How does a small protein grip the edges of β-strands? Their backbone groups want hydrogen-bond partners, while the side chains around them offer a mixture of greasy, polar and charged surfaces. That is the problem posed by this site on an ATP-binding protein from Gammaproteobacteria, here approached with a 65-residue minibinder. Every complex is modeled, and every binding outcome is a prediction drawn from those models rather than a measurement.

The target sequence is: MRRPQQENGNTVNYTTATQLFEDLMSAQAEGSLPKLRRKLIRTQLLIIDDLGIGGIDINIGPILLEIIDQQSAQGSLIITSQFPGSKWYDLFNDPTIADAILDRIVHRAHVIELKGESIRKLKAKGV

The starting binder is: QNYYVYAIFKKNPELVVSALIEIFGEEIAAEFLKKFFEKLGYDDESIYEDVKDPEKAVEKLKKLL

Modelled complex:
């Protein structure tokens, strides 16, 4: 394991949910989706920040589900959100995808509630 | 307003602790780890001190992963 690649390599990947969705859409349009998918799935720690800010494109939901399912089977996953799990159904436009993501994340995850000022510190640092 | 962290942890407790600190800061990382251990039933005062020390937090998380 090489520590210098912690945030940009196969060891740790940090992204906001919005940036992830944009990257997935761009990769799909450019034909580079298989490469991005493999990078994310092989990530040892994947951090997706601020899930639920903005909508989720109907074409991205299934791709996101596949990535999360395969990555979290062998790696660590952290997702942050302003929304409790009970609200995630409303964040996805497809009930079948919403149910699958809830089952993969909300029902498997340890869910920890933090004070609002905690996320403000993160955003102020530009991570 | 509150924020929710959804965590699925696998091996590599050193990676988990260091990333929590680098991305969320020491204070937020300690708060998260304290609540995480409390939810697992660890409720003694040593938890509060251990989660502030990255090496001790790693050791404690190792036992759970």
């Amino acid at each position: 394991m090489r520590r210098p690649q912690q945030e940009n390599g196969n060891t740790v990947n940090y992204t906001t949910a919005t940036q992830l969705f944009e990257d997935l859409m761009s990769a799909q349009a450019e034909g580079s989706l298989p490469k991005l998918r493999r990078k994310l799935i092989r990530t040892q720690l994947l951090i997706i920040d601020d899930l639920g800010i903005g909508g989720i494109d109907i074409n991205i939901g299934p791709i996101l589900l596949e990535i999360i399912d395969q990555q979290s089977a062998q790696g660590s996953l952290i997702i942050t959100s302003q929304f409790p799990g009970s609200k995630w159904y409303d964040l996805f436009n497809d009930p079948t995808i919403a149910d699958a993501i809830l089952d993969r994340i909300v029902h498997r995850a340890h869910v920890i509630e933090l004070k609002g000022e905690s996320i403000r510190k993160l955003k102020a640092k530009g991570v | 307003q509150n924020y929710y962290v959804y965590a699925i942890f696998k091996k590599n407790p050193e990676l988990v602790v260091s990333a929590l600190i680098e991305i969320f800061g020491e204070e937020i990382a300690a708060e998260f780890l304290k609540k995480f251990f409390e939810k697992l039933g660890y409720d003694d005062e040593s938890i509060y001190e251990d989660v502030k020390d990255p090496e001790k937090a790693v050791e404690k998380l190792k036992k759970l992963l």

The binder's first strand lies between two stretches of target backbone, L77 to S81 and H110 to L114, and hydrogen-bonds to both. Its first helix rests near target V12, Y14 and L45, and its second covers target I112 and L114. Every change is made in the binder, and each trial is built on and compared with the best design so far.

Does predicted binding rise after Y6W, I23R and L40F? No, it falls. On the binder's strand, Y6 hydrogen-bonds to target W88 and the backbone of F83 and G85. Tryptophan still lies against target I79 and W88 but loses those bonds. In the helices, R23 trades contact with target Y14 and I47 for a salt bridge to D49, and F40 leans on target H110. The lost tyrosine bonds may matter, though no change is tested alone.

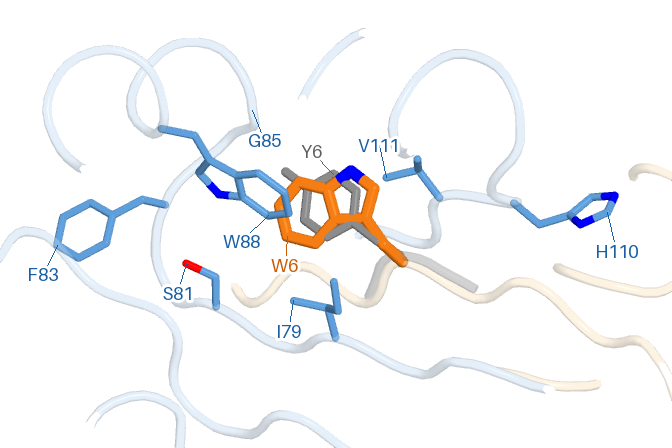
Y6W among target I79, F83, G85 and W88, with the old side chain in gray, the new in orange and target residues in blue. Throughout, dashed lines are the polar contacts of just the one model drawn; the description keeps to bonds found in a majority of the models.

Do Q1G, N2S and S18N sacrifice predicted binding strength? No, strength is preserved. The binder's first residue bonds to target G116 through its backbone, which glycine can also do. Serine keeps asparagine's hydrogen bond to target E113, and position 18 has no lasting contact either way. The starting design stays.

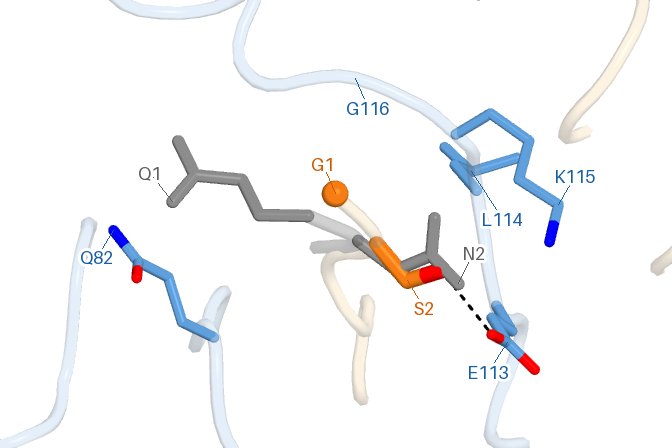
N2S and Q1G near target E113, L114 and G116.

What verdict would you give L40M for binding the target? Neutral; predicted binding is flat. Leucine, in the second helix, only grazes target H110, whereas the flexible methionine settles against it. That extra contact apparently adds little, and the change is not kept.

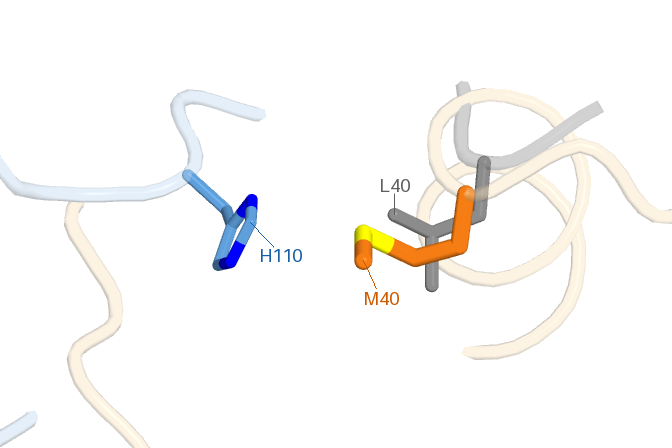
L40M beside target H110.

Is predicted binding lower or higher after Y4Q, Y6Q and F24V? Much lower, and the binder can no longer be placed reliably. Before, binder Y4 covered target Q82, F83 and P84, Y6 nestled against target I79 and W88, and F24 touched target T80. Removing all these rings probably strips away too much packing surface, but there is no dependable structure from which to apportion the loss.

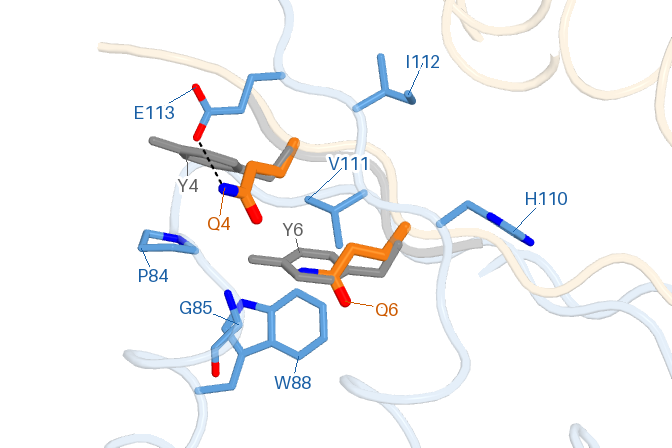
Y6Q and Y4Q with target P84, W88, V111 and E113.

Does the variant with S18K, E22K and F36Y gain or lose predicted affinity? Neither; affinity is conserved. Both lysines sit in the first helix and hardly meet the target. In the second helix, Y36 keeps phenylalanine's contact with target H110 but leaves I112, while binder L40 moves against H110. The best design so far is unchanged.

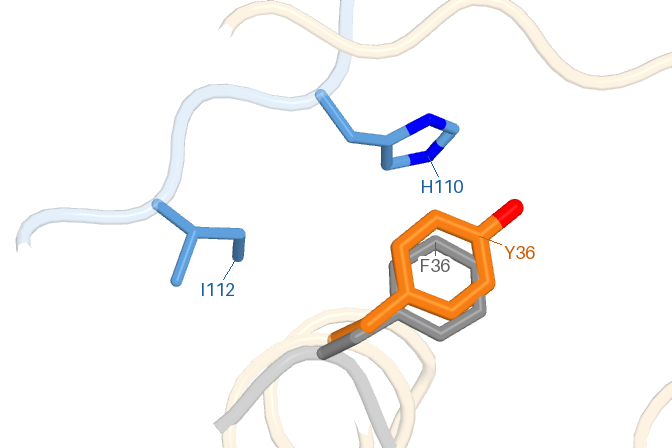
F36Y beside target H110 and I112.

Does modeled binding rise after Y6F, A19D and F24Y? No, it falls sharply. F6 keeps its ring against target I79 and W88 but, having no hydroxyl, loses the bonds to F83, G85 and W88. A19D presses a charge against nonpolar target V12 and L45, where shedding water is costly. Y24 shifts from target T80 to I47 and L122. Either the missing hydroxyl or the misplaced charge could account for the fall.

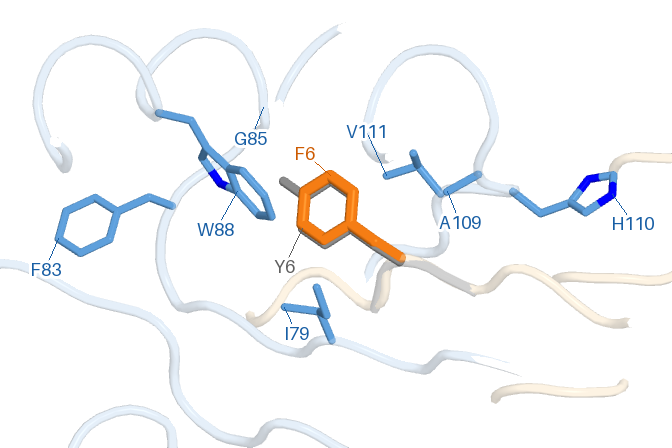
Y6F among target I79, F83, G85 and W88.

Do N2S, K10A and L15A sacrifice computed binding strength? Yes, a great deal. S2 again holds target E113. In the loop after the strand, A10 keeps the backbone bond to target S76 and removes a positive charge near target R108, but no longer reaches A73 or Q74. A15 retains only target L45, giving up T11, V12 and Q44. Since N2S was tolerated earlier, the shortened side chains at 10 and 15 are the likelier causes.

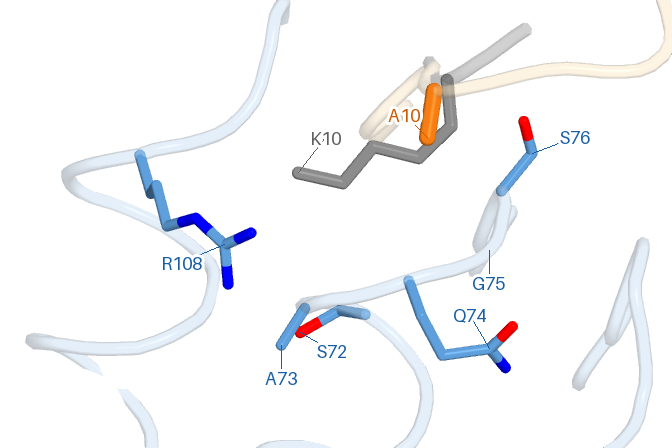
K10A near target A73, Q74, G75, S76 and R108.

What verdict would you give E22K, K35S and F37I? Unfavourable; predicted binding goes down. From the second helix, binder K35 lies along target I112 and hydrogen-bonds to the backbone of E113. The shorter serine still touches I112 but loses that bond, and binder K39 also leaves I112. Positions 22 and 37 have little or no target contact, which points to K35S, although F37I could disturb the binder's own fold.

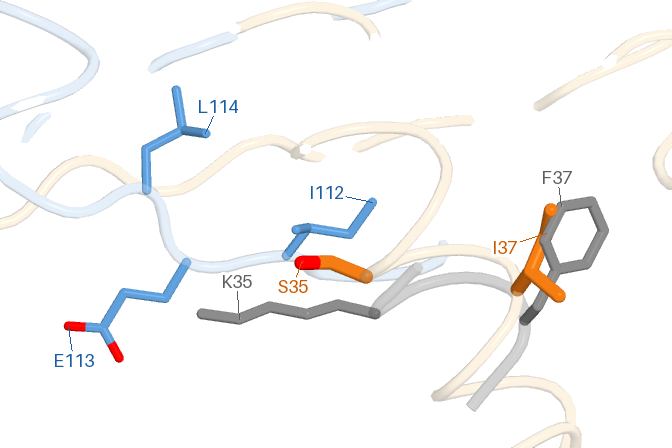
K35S and F37I, with target I112, E113 and L114.

Is expected binding lower or higher after A7G, I8L and E27M? Lower. G7 and L8 keep the strand's backbone bonds to target H110 and L77, L8 meets the same neighbours as isoleucine, and M27 stays clear of the target. Binder Y6 does lose target V106, but the contacts explain little. One possibility is that flexible glycine and the loss of a β-branched residue make the strand less stable.

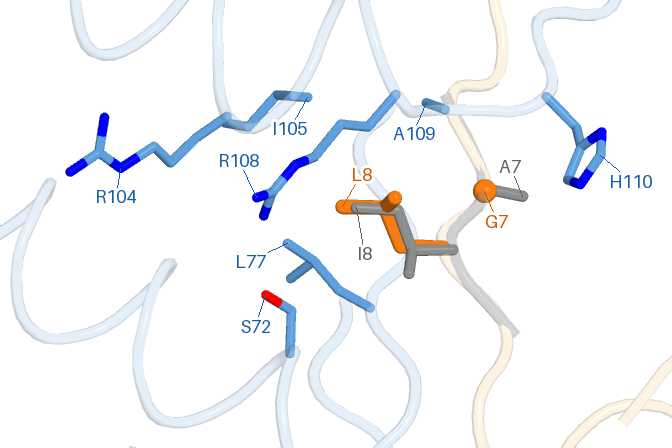
I8L and A7G near target L77, R108, A109 and H110.

Does the variant with V16K, S18N and I23T gain or lose modeled affinity? It loses a great deal. All these positions are in the first helix. K16 reaches target S76, which valine only brushed, and N18 makes no lasting contact. T23 still meets target Y14 and I47, but with a smaller, more polar side chain. Binder I8 also slips off the side of target L77. Putting charge and polarity on a previously greasy helix face is a plausible cause.

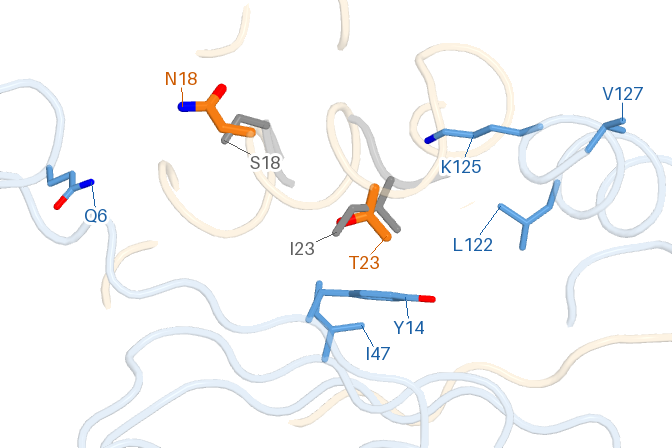
I23T and S18N, with target Y14, I47 and L122.

Does predicted binding rise after L15R alone? No, it falls. Leucine spans target T11, V12, Q44 and L45. Arginine hydrogen-bonds to T11 and still touches V12, but abandons Q44 and L45. This partly nonpolar patch seems to prefer a branched hydrocarbon to a long, charged side chain.

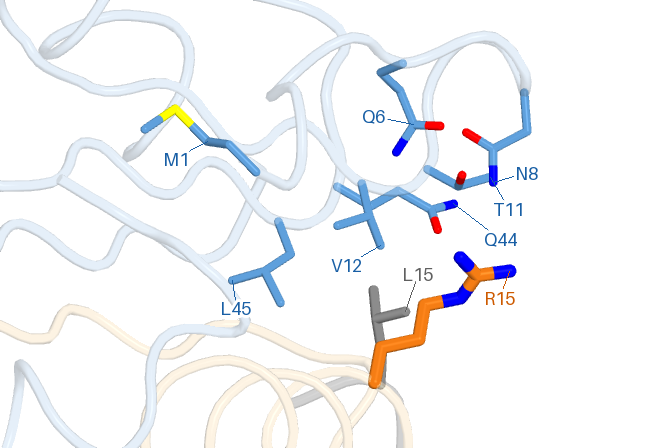
L15R beside target T11, V12, Q44 and L45.

Does V16I sacrifice predicted binding strength? No, strength improves. Valine only skims target L45 and S76, while isoleucine, larger by one carbon, rests against S76. It probably fills a small gap without bringing a charge, as the earlier lysine did. V16I is carried forward into the new best design so far.

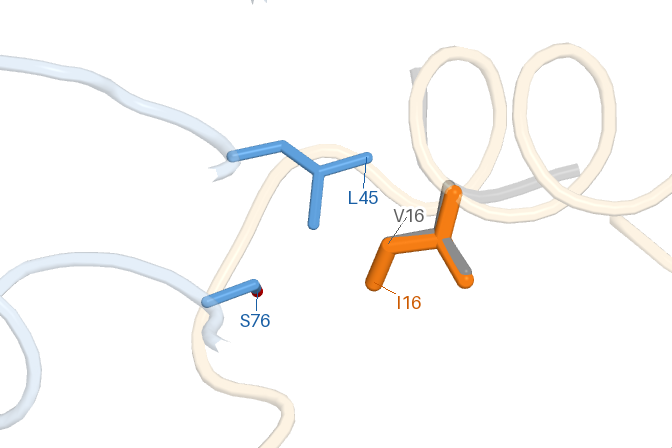
V16I beside target L45 and S76.

What verdict would you give N2S, E22K and F24Y? Favourable; computed binding goes up, and all are carried forward. S2 keeps the bond to target E113, and K22 stays off the target. F24 lay against target T80 and I119; Y24 instead hydrogen-bonds to target D49, while binder V5 gains contact with T80 and L114. The new bond is an attractive explanation, but it is not isolated, and it was absent when F24Y accompanied Y6F and A19D.

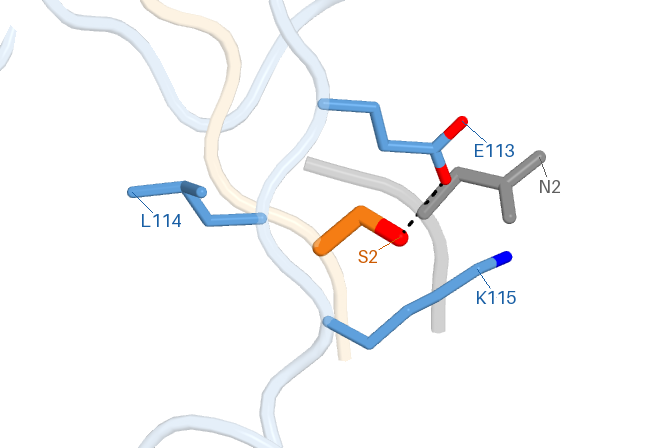
N2S beside target E113, L114 and K115.

Is modeled binding lower or higher after Q1S, I8P and L15I? Far lower. Proline has no backbone NH and fits poorly within a strand. P8 loses isoleucine's backbone bond to target L77 and its close fit against L77, R108 and A109, and binder Y6 loses bonds to target F83 and W88. S1 lets go of target Q82 and G116, and I15 leaves target V12. Disruption of the strand by proline is the leading suspect.

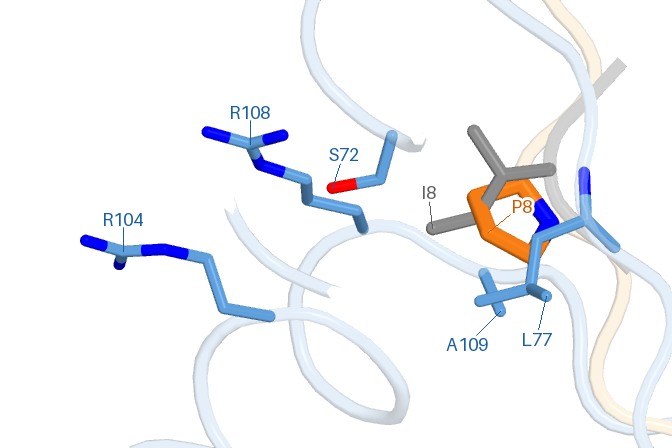
I8P near target L77, R108 and A109.

Does the variant with S2E, L15I and K35M gain or lose expected affinity? It loses affinity. E2 replaces a hydrogen bond to target E113 with a nearby like charge. M35 touches target I112 and L114 but, as with serine earlier, the bond to the E113 backbone is gone. I15 keeps only target T11, losing V12 and L45. Any of these could contribute.

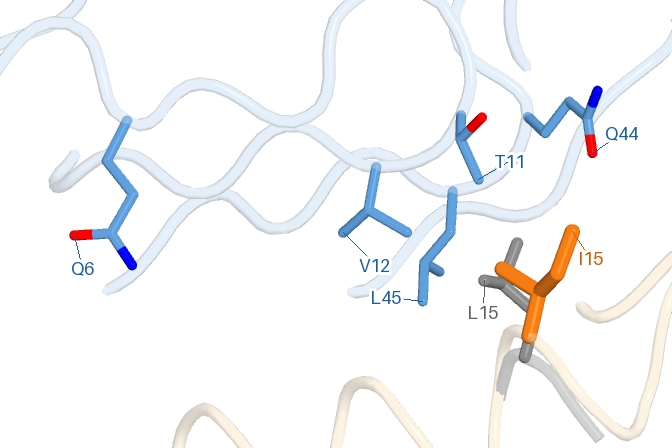
L15I near target T11, V12 and L45.

Does predicted binding rise after L15I, F36Y and Y42V? Yes, it rises, and this becomes the best design so far. I15 touches target T11 and L45, though not V12. Y36 this time keeps both target H110 and I112, loop residue 42 stays off the target, and binder Y4 gains target V111. These contacts do not clearly explain the gain, but they show that L15I can be accommodated despite its earlier appearances in weaker designs.

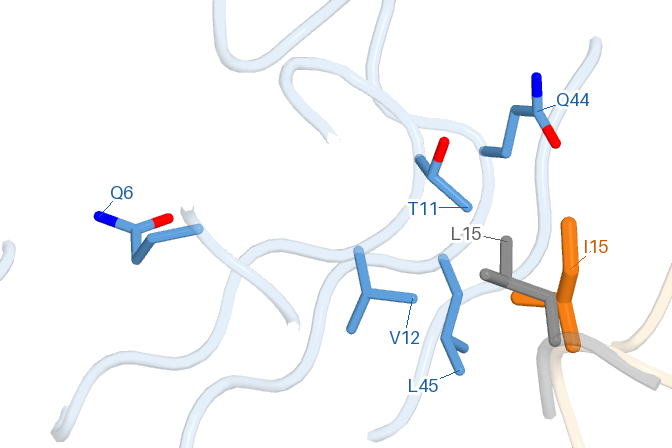
L15I with target T11, Q44 and L45.

Do Y4T, N12H and Y36M sacrifice modeled binding strength? Yes, severely. T4 keeps the backbone bond to target S81 but loses the ring's contacts with Q82, F83, P84, V111 and E113, and binder Y6 loses its bond to target W88. In the loop, H12 touches target Q44 without asparagine's hydrogen bond, while M36 leaves target H110. The ring at position 4 is probably the largest loss.

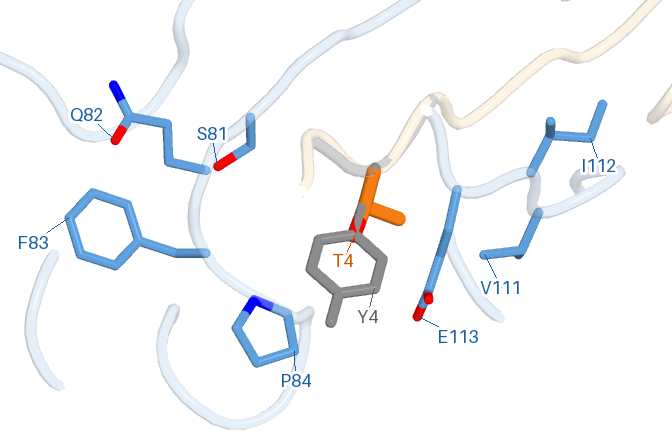
Y4T among target S81, Q82, F83, P84 and E113.

What verdict would you give F9Y, K22T and Y36S? Strongly unfavourable; predicted binding drops a long way. Binder F9, just past the strand, lies against target I78, whereas Y9 turns to H110. S36 hydrogen-bonds to target H110 but gives up the ring's cover over H110 and I112, and T22 makes a backbone bond to target K125. The new polar contacts apparently cannot repay the lost nonpolar packing.

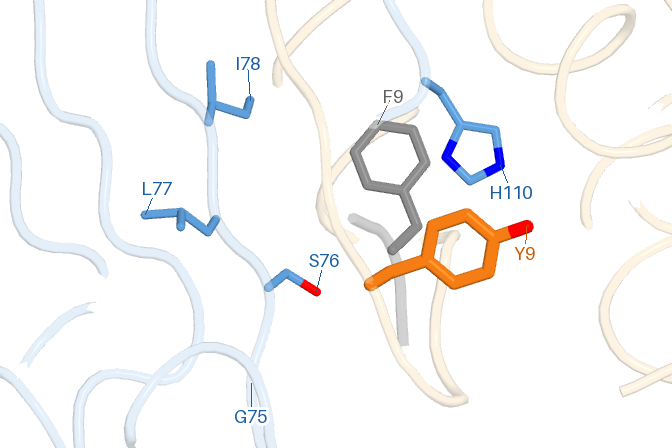
F9Y near target I78 and H110.

Is computed binding lower or higher after Y4W? Neither; it is essentially the same. Tryptophan keeps the backbone bond to target S81 and covers F83, P84, V111 and E113, leaving Q82. Set beside the glutamine and threonine variants, this suggests that position 4 needs a broad ring more than tyrosine's hydroxyl. The change is not kept.

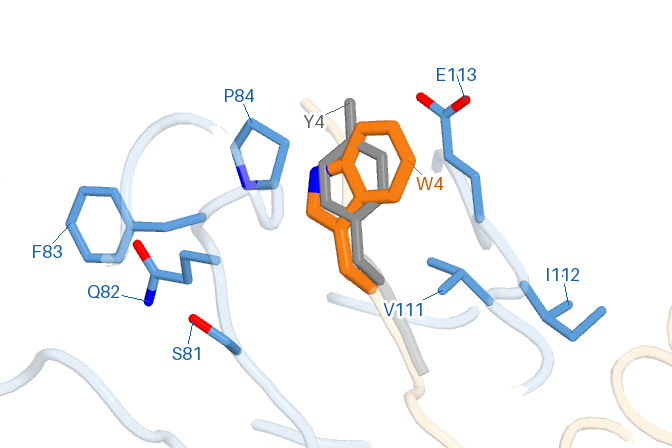
Y4W among target F83, P84, V111 and E113.

The overall best design therefore carries N2S, L15I, V16I, E22K, F24Y, F36Y and Y42V. Its modeled interface is confident, and it is predicted to bind far better than the start.

Its sequence is: QSYYVYAIFKKNPEIIVSALIKIYGEEIAAEFLKKYFEKLGVDDESIYEDVKDPEKAVEKLKKLL

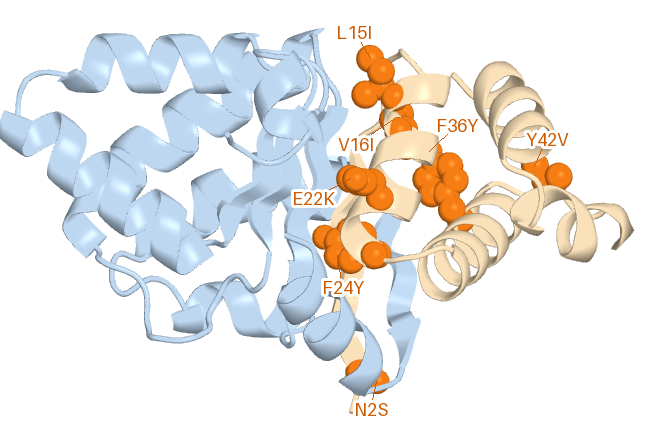
The final complex, with the target in pale blue, the binder in pale orange and the side chains that differ from the start as orange spheres.

What, then, does this target want? The predictions favor an unbroken binder strand paired with target backbone on both sides. It carries a large aromatic at position 4 over target F83 and P84, tyrosine at 6 to bond with target W88 and nearby backbone, and alanine and isoleucine at 7 and 8. A neutral hydrogen-bond donor at 2 suits target E113, while F9 and K10 cover target I78 and the turn around Q74.

In the helices, the predictions favor nonpolar side chains at binder positions 15, 16, 19 and 23, with isoleucine at 16 the only gain shown in isolation. They also favor tyrosine at 24 toward target D49, lysine at 35 toward the target E113 backbone, and an aromatic at 36 over target H110 and I112. Because most changes came in groups, these preferences are largely inferences. They argue against proline or glycine in the strand, shrinking the aromatic anchors, charge on the first helix's greasy face, and an acid beside target E113.